Substitutions in a nanobody designed against a YdhG-like domain-containing protein

The target is a YdhG-like domain-containing protein from Actinomycetota.

Target sequence: MDPVQEYVDAVAPGHRPLFDRVNGLILEEFPQASVALSYGMPTYRVEKRRLHIGVWQHGVSIYGWGTDRDGGFSSRHPTLISGKATIRLRSTDMAAVSDEELRALIRAALSP

Starting nanobody (VHH), numbered sequentially along the chain: EVQLLESGGGEVQPGGSLRLSCAASGFTFSDSIMSWYRQAPGKQREWVSIISIGGNAGYAESVKGRFTISRDNAKNTLYLQMSSLRAEDTAVYYCARIRRPWLNPLSASSVDYWGQGTLVTVKP

Predicted complex (target, then binder):
Amino acid sequence: MDPVQEYVDAVAPGHRPLFDRVNGLILEEFPQASVALSYGMPTYRVEKRRLHIGVWQHGVSIYGWGTDRDGGFSSRHPTLISGKATIRLRSTDMAAVSDEELRALIRAALSP
Amino acid sequence: EVQLLESGGGEVQPGGSLRLSCAASGFTFSDSIMSWYRQAPGKQREWVSIISIGGNAGYAESVKGRFTISRDNAKNTLYLQMSSLRAEDTAVYYCARIRRPWLNPLSASSVDYWGQGTLVTVKP
Repeated sequence: MDPVQEYVDAVAPGHRPLFDRVNGLILEEFPQASVALSYGMPTYRVEKRRLHIGVWQHGVSIYGWGTDRDGGFSSRHPTLISGKATIRLRSTDMAAVSDEELRALIRAALSP
Repeated sequence: EVQLLESGGGEVQPGGSLRLSCAASGFTFSDSIMSWYRQAPGKQREWVSIISIGGNAGYAESVKGRFTISRDNAKNTLYLQMSSLRAEDTAVYYCARIRRPWLNPLSASSVDYWGQGTLVTVKP
């Protein structure tokens, strides 16, 4: 059994649509990304870049993008930032962030 | 039902070019991530290239700069343009559809349908 598949199968049903949305946007932008568990969560690697996607109590967390590689996301959404460099998306408010903004974040984080 | 039919393989001299095609039927092609794999005699099948729904492409390091993947959604056809071919490129090339949900698309275990393959032979 693929460990990433096991992780995704265990995602709570209330968070699965948001997880699938973020996963789909990453793999649409970077279909060549390799995906494996790292630190117990799905980790997407493109060359020397990586991005971690985890499930938290109220949705999906995104982290590992680097200090200044968020495409301006933190400035536009300061209330979604947790700690030093964690974006916490909420499953009950998926429309708070557009697909275009998520794609911009993903491109900034995973582009060489 | 789902069918993937590769064509365009053949013999070519080193440095030559070939264009592979994969005709797809039995599913909504435009909604699928598609890939090419290859298998040389005595070796494991290996990923070559991948293309997203929107046309974003990725390549194995060994073919980057020499191969171009593309898709024509109106014709339900996946392509692989191969140039600067080398003896190491000799293999059976397989068209592949990545199963939903797209969790680890570079893993062969994520392929739900394989074509029959088309042989590419690069002469020594």

All structures and binding effects described here come from computation rather than measurement.

The first trial puts histidine in place of the binder's Ser52 in CDR2, and methionine and asparagine in place of Pro105 and Leu106 in CDR3. The change is predicted to hurt binding severely. In the parent, meaning the best design so far, Ser52 hydrogen-bonds to the side chain and backbone of target Glu28, Pro105 rests on target Leu27, and Leu106 covers target Gln32 and Ala33. The variant cannot be placed reliably, and no single substitution can be blamed.

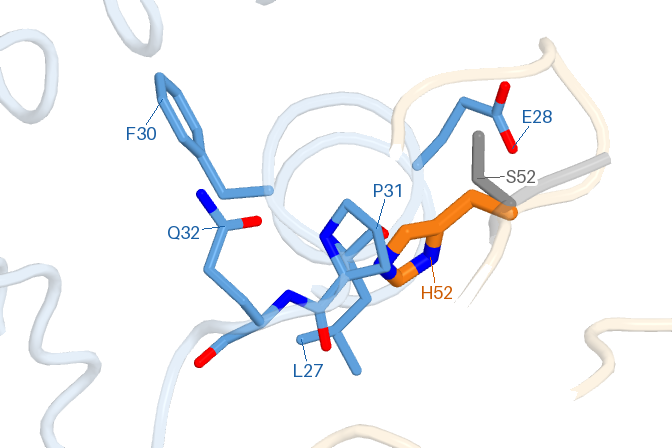
Histidine (orange) in place of Ser52 (gray), overlaid on the parent's pose, with target Glu28 and Pro31 (blue). The close-ups each come from a single predicted structure, whose polar contacts are dashed; the text counts only contacts that most of the models share.

The predicted outcome of valine in place of Ile98, in CDR3, is a loss of binding. Neither residue holds a steady contact, yet binder Trp102 trades its backbone hydrogen bond to target Asn23 for packing, and binder Trp47 and Leu103 leave target Gln32 and Val8. Ile98 may support the loop's shape.

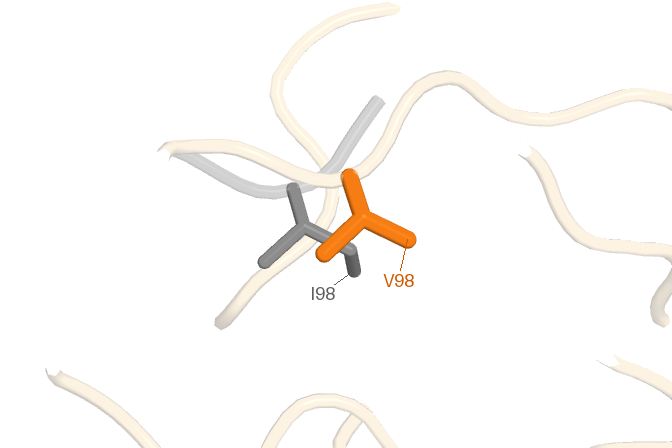
Valine in place of Ile98, with no target residue near enough to draw.

A variant with glutamate in place of Gly54, in CDR2, is set against the parent, and its computed binding is far inferior. The glycine backbone hydrogen-bonds to target Glu28, whereas the variant has no dependable pose. An acid here may be repelled by that glutamate.

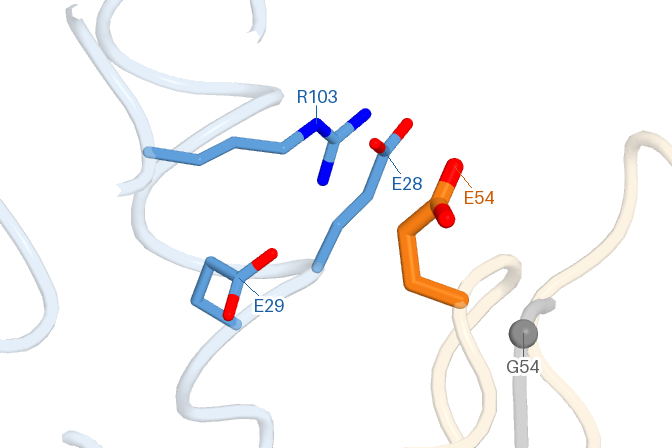
Glutamate in place of Gly54, with target Glu28, Glu29 and Arg103.

Aspartate in place of Gly54 is worth a look, because it greatly impairs predicted binding. The shorter acid also leaves the complex unresolved. Repulsion from target Glu28 would fit both results, as would a need for glycine's small size and backbone freedom.

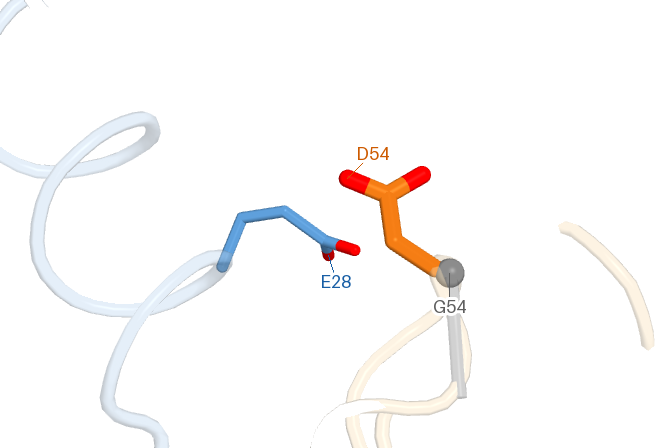
Aspartate in place of Gly54, overlaid on the parent's pose, with target Glu28.

Arginine in place of Ser107, in CDR3, gives a better predicted binder. Serine has no lasting contact, while the long, positive arginine reaches target Asp2 and forms a salt bridge, the likely source of the gain. Binder Leu103 also picks up target Val4, although binder Asn56 leaves target Pro31. Arg107 is carried forward.

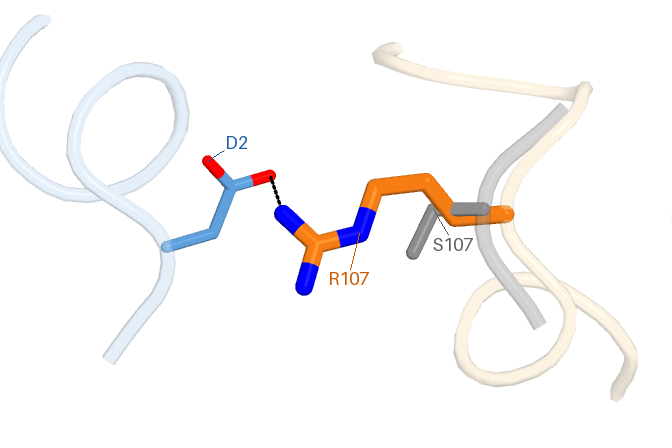
Arginine in place of Ser107, with target Asp2.

Histidine, alanine and valine in place of Ile53, Asn56 and Gly58, all in CDR2, are predicted to hurt binding severely. In the parent, the Ile53 backbone and Asn56 both hydrogen-bond to target Glu28, and Gly58 grazes target Gln32. Alanine cannot make asparagine's bond, but without a trustworthy pose the cause stays open.

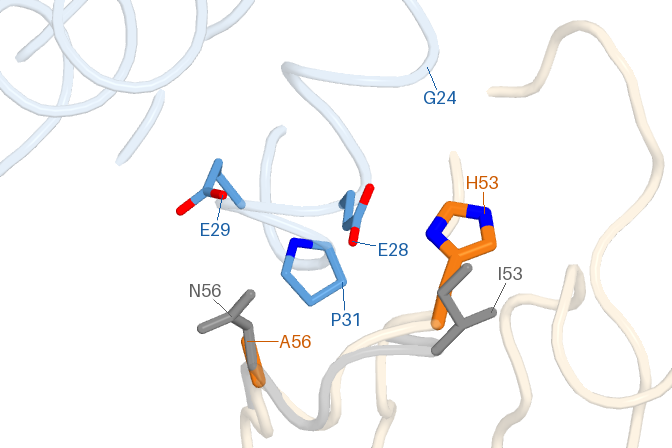
Alanine in place of Asn56 and histidine in place of Ile53, with target Glu28, Glu29 and Pro31.

The computed outcome of proline, alanine and lysine in place of Trp102, Pro105 and Leu106 is a large loss of binding. Pro102, which has no amide hydrogen, lacks the backbone bond to target Asn23 and lies against target Leu27 and Glu28. Ala105 meets target Pro31, and Lys106 hydrogen-bonds to target Gln32 and Ser34. These new contacts apparently fail to offset the losses, which include both bonds from binder Ser52 to target Glu28.

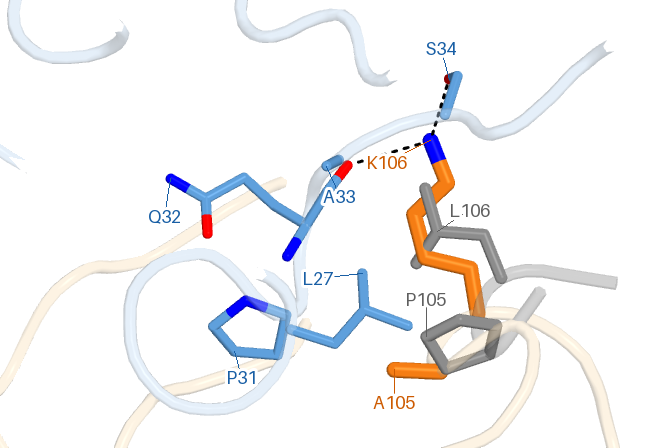
Lysine in place of Leu106 and alanine in place of Pro105, with target Leu27, Pro31, Gln32 and Ser34.

Set against the parent, a variant with lysine in place of Asn56 shows inferior predicted binding. Lysine forms a salt bridge with target Glu29 but gives up asparagine's hydrogen bond to the backbone of target Glu28, and binder Trp47 leaves target Gln32. The short, directed bond may be worth more than a flexible charge pair.

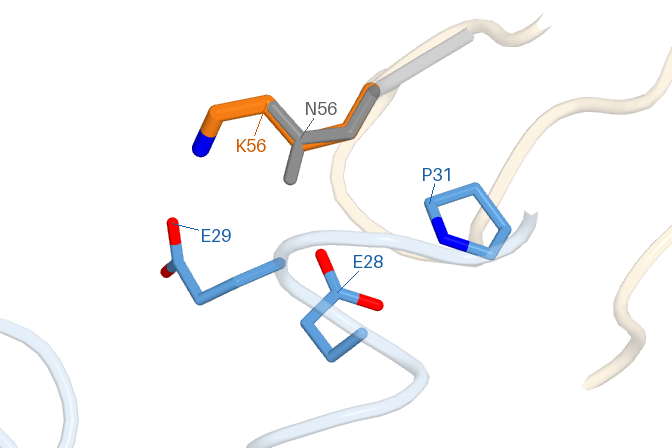
Lysine in place of Asn56, with target Glu28, Glu29 and Pro31.

Isoleucine in place of Leu106 merits attention, because it improves predicted binding. Both isomers lie against target Gln32, so the contacts do not explain the gain, though branching nearer the backbone may steady the loop. Ile106 joins Arg107 in the parent.

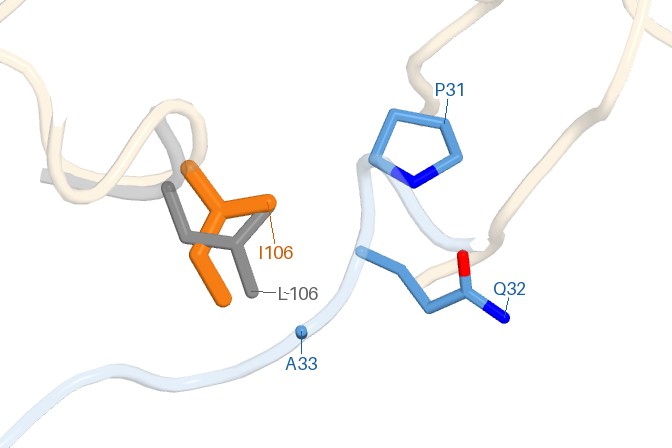
Isoleucine in place of Leu106, with target Pro31, Gln32 and Ala33.

Phenylalanine in place of Ser52 gives a far worse predicted binder. Serine fits against target Glu28 and Pro31 and bonds twice to the glutamate, while the variant finds no convincing pose. Like the earlier histidine, the ring removes the hydroxyl and is probably too bulky.

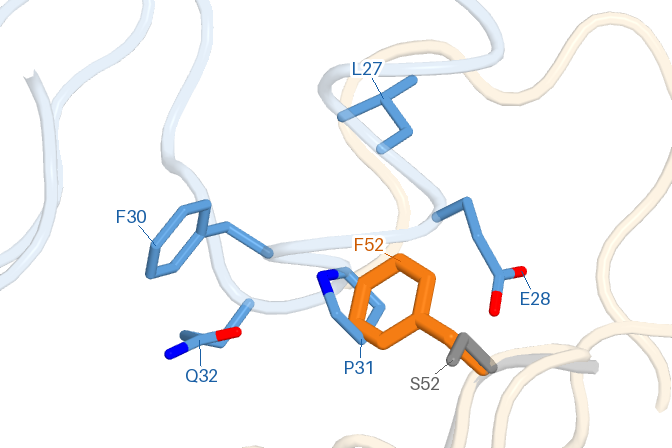
Phenylalanine in place of Ser52, overlaid on the parent's pose, with target Glu28 and Pro31.

The change to lysine in place of Trp102 is predicted to hurt binding severely. The backbone bond to target Asn23 survives, but binder Ser52 loses both bonds to target Glu28, and binder Ile33 now touches target Glu28 and Pro31. The positive side chain may disturb how the binder sits around that glutamate.

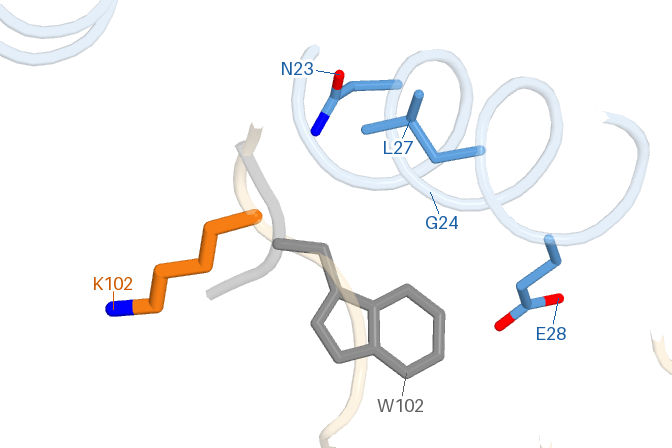
Lysine in place of Trp102, with target Asn23, Leu27 and Glu28.

The modelled outcome of tyrosine in place of Ile106 is a large loss of binding. Isoleucine sits against target Gln32, whereas the variant cannot be positioned with confidence. A space that accepts leucine and isoleucine may be too tight for an aromatic ring.

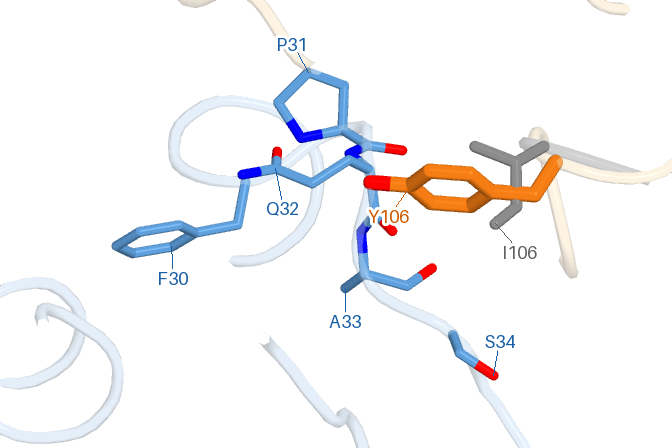
Tyrosine in place of Ile106, overlaid on the parent's pose, with target Gln32, Ala33 and Ser34.

A variant with lysines in place of Ile53 and Arg100 and tyrosine in place of Pro101 is compared with the parent, and its predicted binding is inferior. Lys53 keeps the backbone bond to target Glu28, position 100 still has no steady partner, and Tyr101 gains contact with target Asp20. Binder Trp102, however, loses its bond to target Asn23, perhaps because removing the neighbouring proline loosens CDR3.

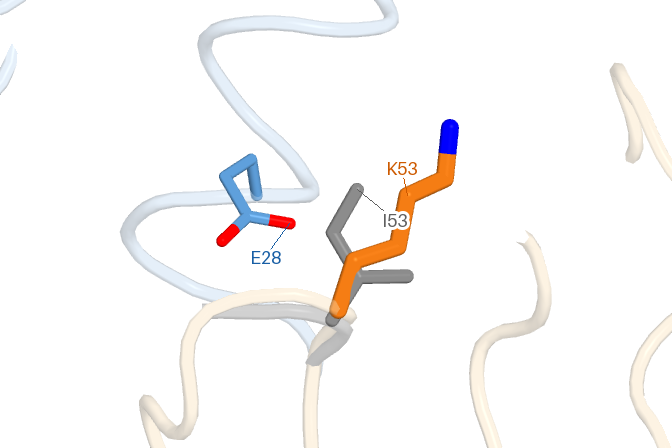
Lysine in place of Ile53, with target Glu28.

Alanine in place of Pro105 deserves a look, because it greatly impairs computed binding. The proline ring presses on target Leu27, whereas alanine only brushes target Pro31. Both the hydrophobic contact and proline's stiffness may matter in this parent.

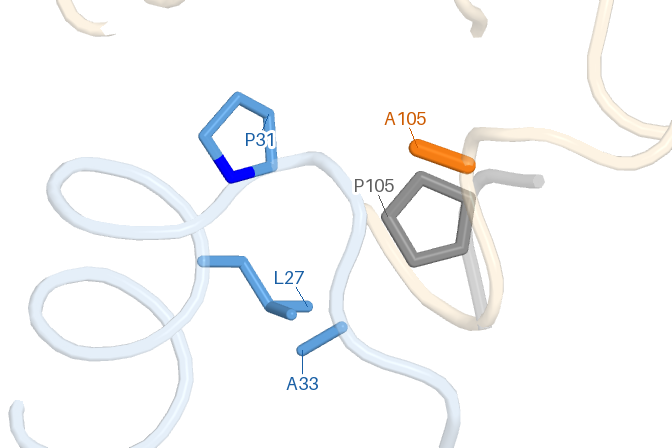
Alanine in place of Pro105, with target Leu27, Pro31 and Ala33.

Tyrosine, isoleucine and histidine in place of Asn56, Trp102 and Ile106 give a far worse predicted binder. The original residues engage target Glu28, Asn23 and Gln32, respectively, and no reliable complex emerges for the variant. Earlier single substitutions make positions 56 and 106 suspects, but the effects cannot be separated.

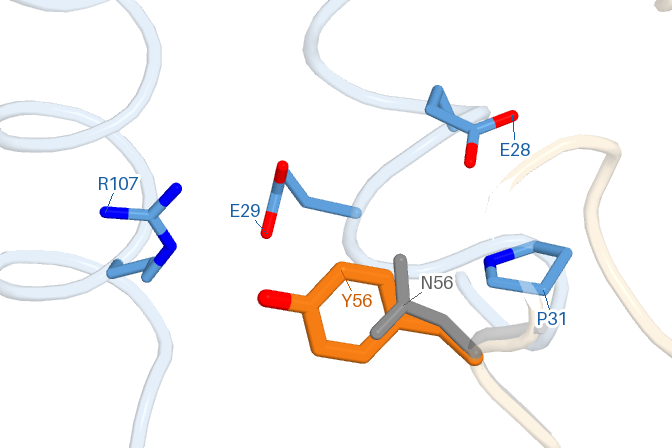
Tyrosine in place of Asn56, overlaid on the parent's pose, with target Glu28, Glu29 and Pro31.

Lysine, valine and alanine in place of Ile53, Trp102 and Pro105 are together predicted to help binding. Lys53 and Val102 preserve the backbone bonds to target Glu28 and Asn23, while Ala105 leaves target Leu27 and only skims target Pro31. These contacts do not account for the gain. Since Ala105 alone is strongly unfavorable, its effect appears to depend on the accompanying substitutions, and none can be credited individually. All three pass into the parent.

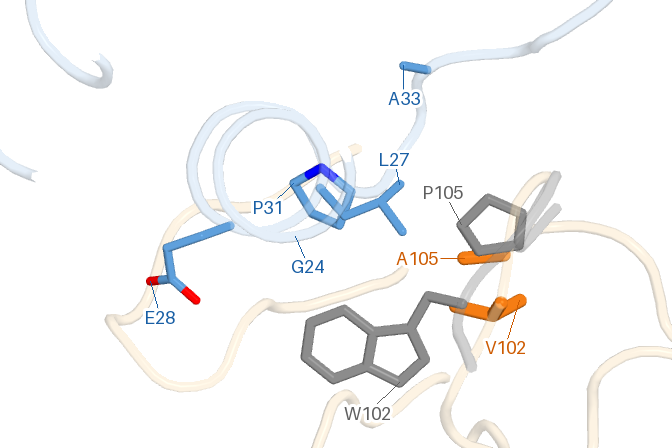
Valine in place of Trp102 and alanine in place of Pro105, with target Leu27, Glu28 and Pro31.

The predicted outcome of arginine, lysine and glutamine in place of Lys53, Ile106 and Arg107 is a large loss of binding. The pose shifts, and Arg53 sits near the like charge of target Arg103 instead of bonding to target Glu28. Lys106 hydrogen-bonds to the backbone of target Gln32, but Gln107 loses the salt bridge to target Asp2, and binder Ser52 loses its bonds to target Glu28. Several of these changes probably contribute.

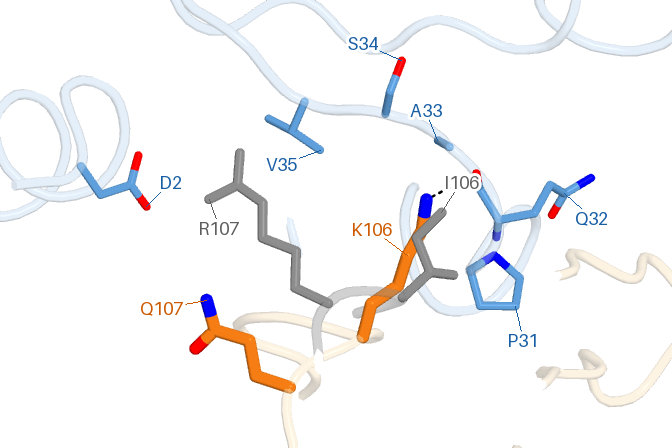
Lysine in place of Ile106 and glutamine in place of Arg107, with target Asp2 and Gln32.

Set against the parent, a variant with leucine in place of Lys53 is about equal in predicted binding. Both residues bond to target Glu28 through the backbone, which suggests that the positive charge is dispensable. The parent keeps Lys53.

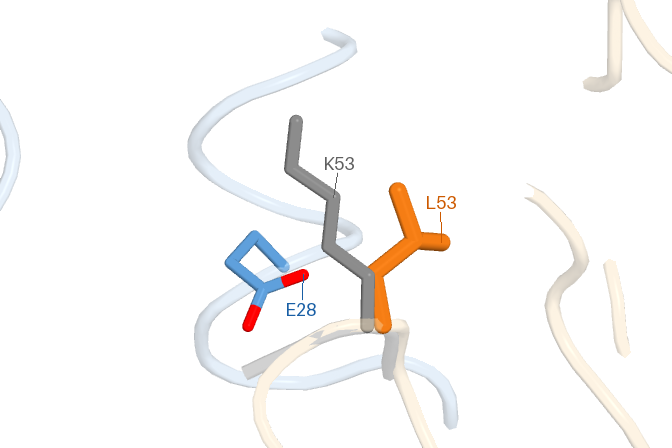
Leucine in place of Lys53, with target Glu28.

The best design overall carries Lys53, Val102, Ala105, Ile106 and Arg107. Its interface is modelled with confidence, and it is predicted to bind far better than the starting nanobody.

Final sequence: EVQLLESGGGEVQPGGSLRLSCAASGFTFSDSIMSWYRQAPGKQREWVSIISKGGNAGYAESVKGRFTISRDNAKNTLYLQMSSLRAEDTAVYYCARIRRPVLNAIRASSVDYWGQGTLVTVKP

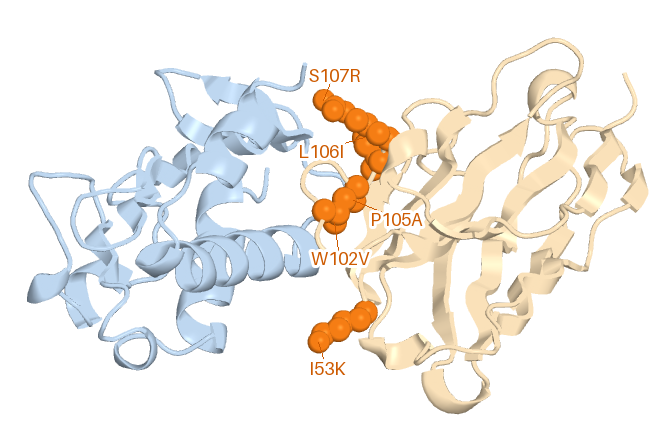
The final complex, with the target pale blue, the binder pale orange and the side chains that differ from the start as orange spheres.

The predictions favor a binder whose CDR2 surrounds target Glu28 with hydrogen bonds, using a small hydroxyl side chain at 52, the backbones of residue 53 and Gly54, and asparagine at 56. Position 53 accepts either lysine or leucine. In the framework, Trp47 lies against target Gln32 and Lys64 pairs with target Glu47.

In CDR3, they favor a backbone bond from position 102 to target Asn23, a hydrophobic Leu103 against target Val4, Gln5 and Val8, and Asn104 bonded to the backbone of target Val35. Isoleucine suits position 106, beside target Gln32, and arginine at 107 supplies the charge for target Asp2. Val102 and Ala105 are supported only in combination, and with tryptophan at 102, proline is preferred at 105. The predictions argue against rings at 52 or 106, acids at 54, lysine at 56 or 102, and shortening Ile98, and against new contacts that come at the cost of the hydrogen bonds to target Glu28.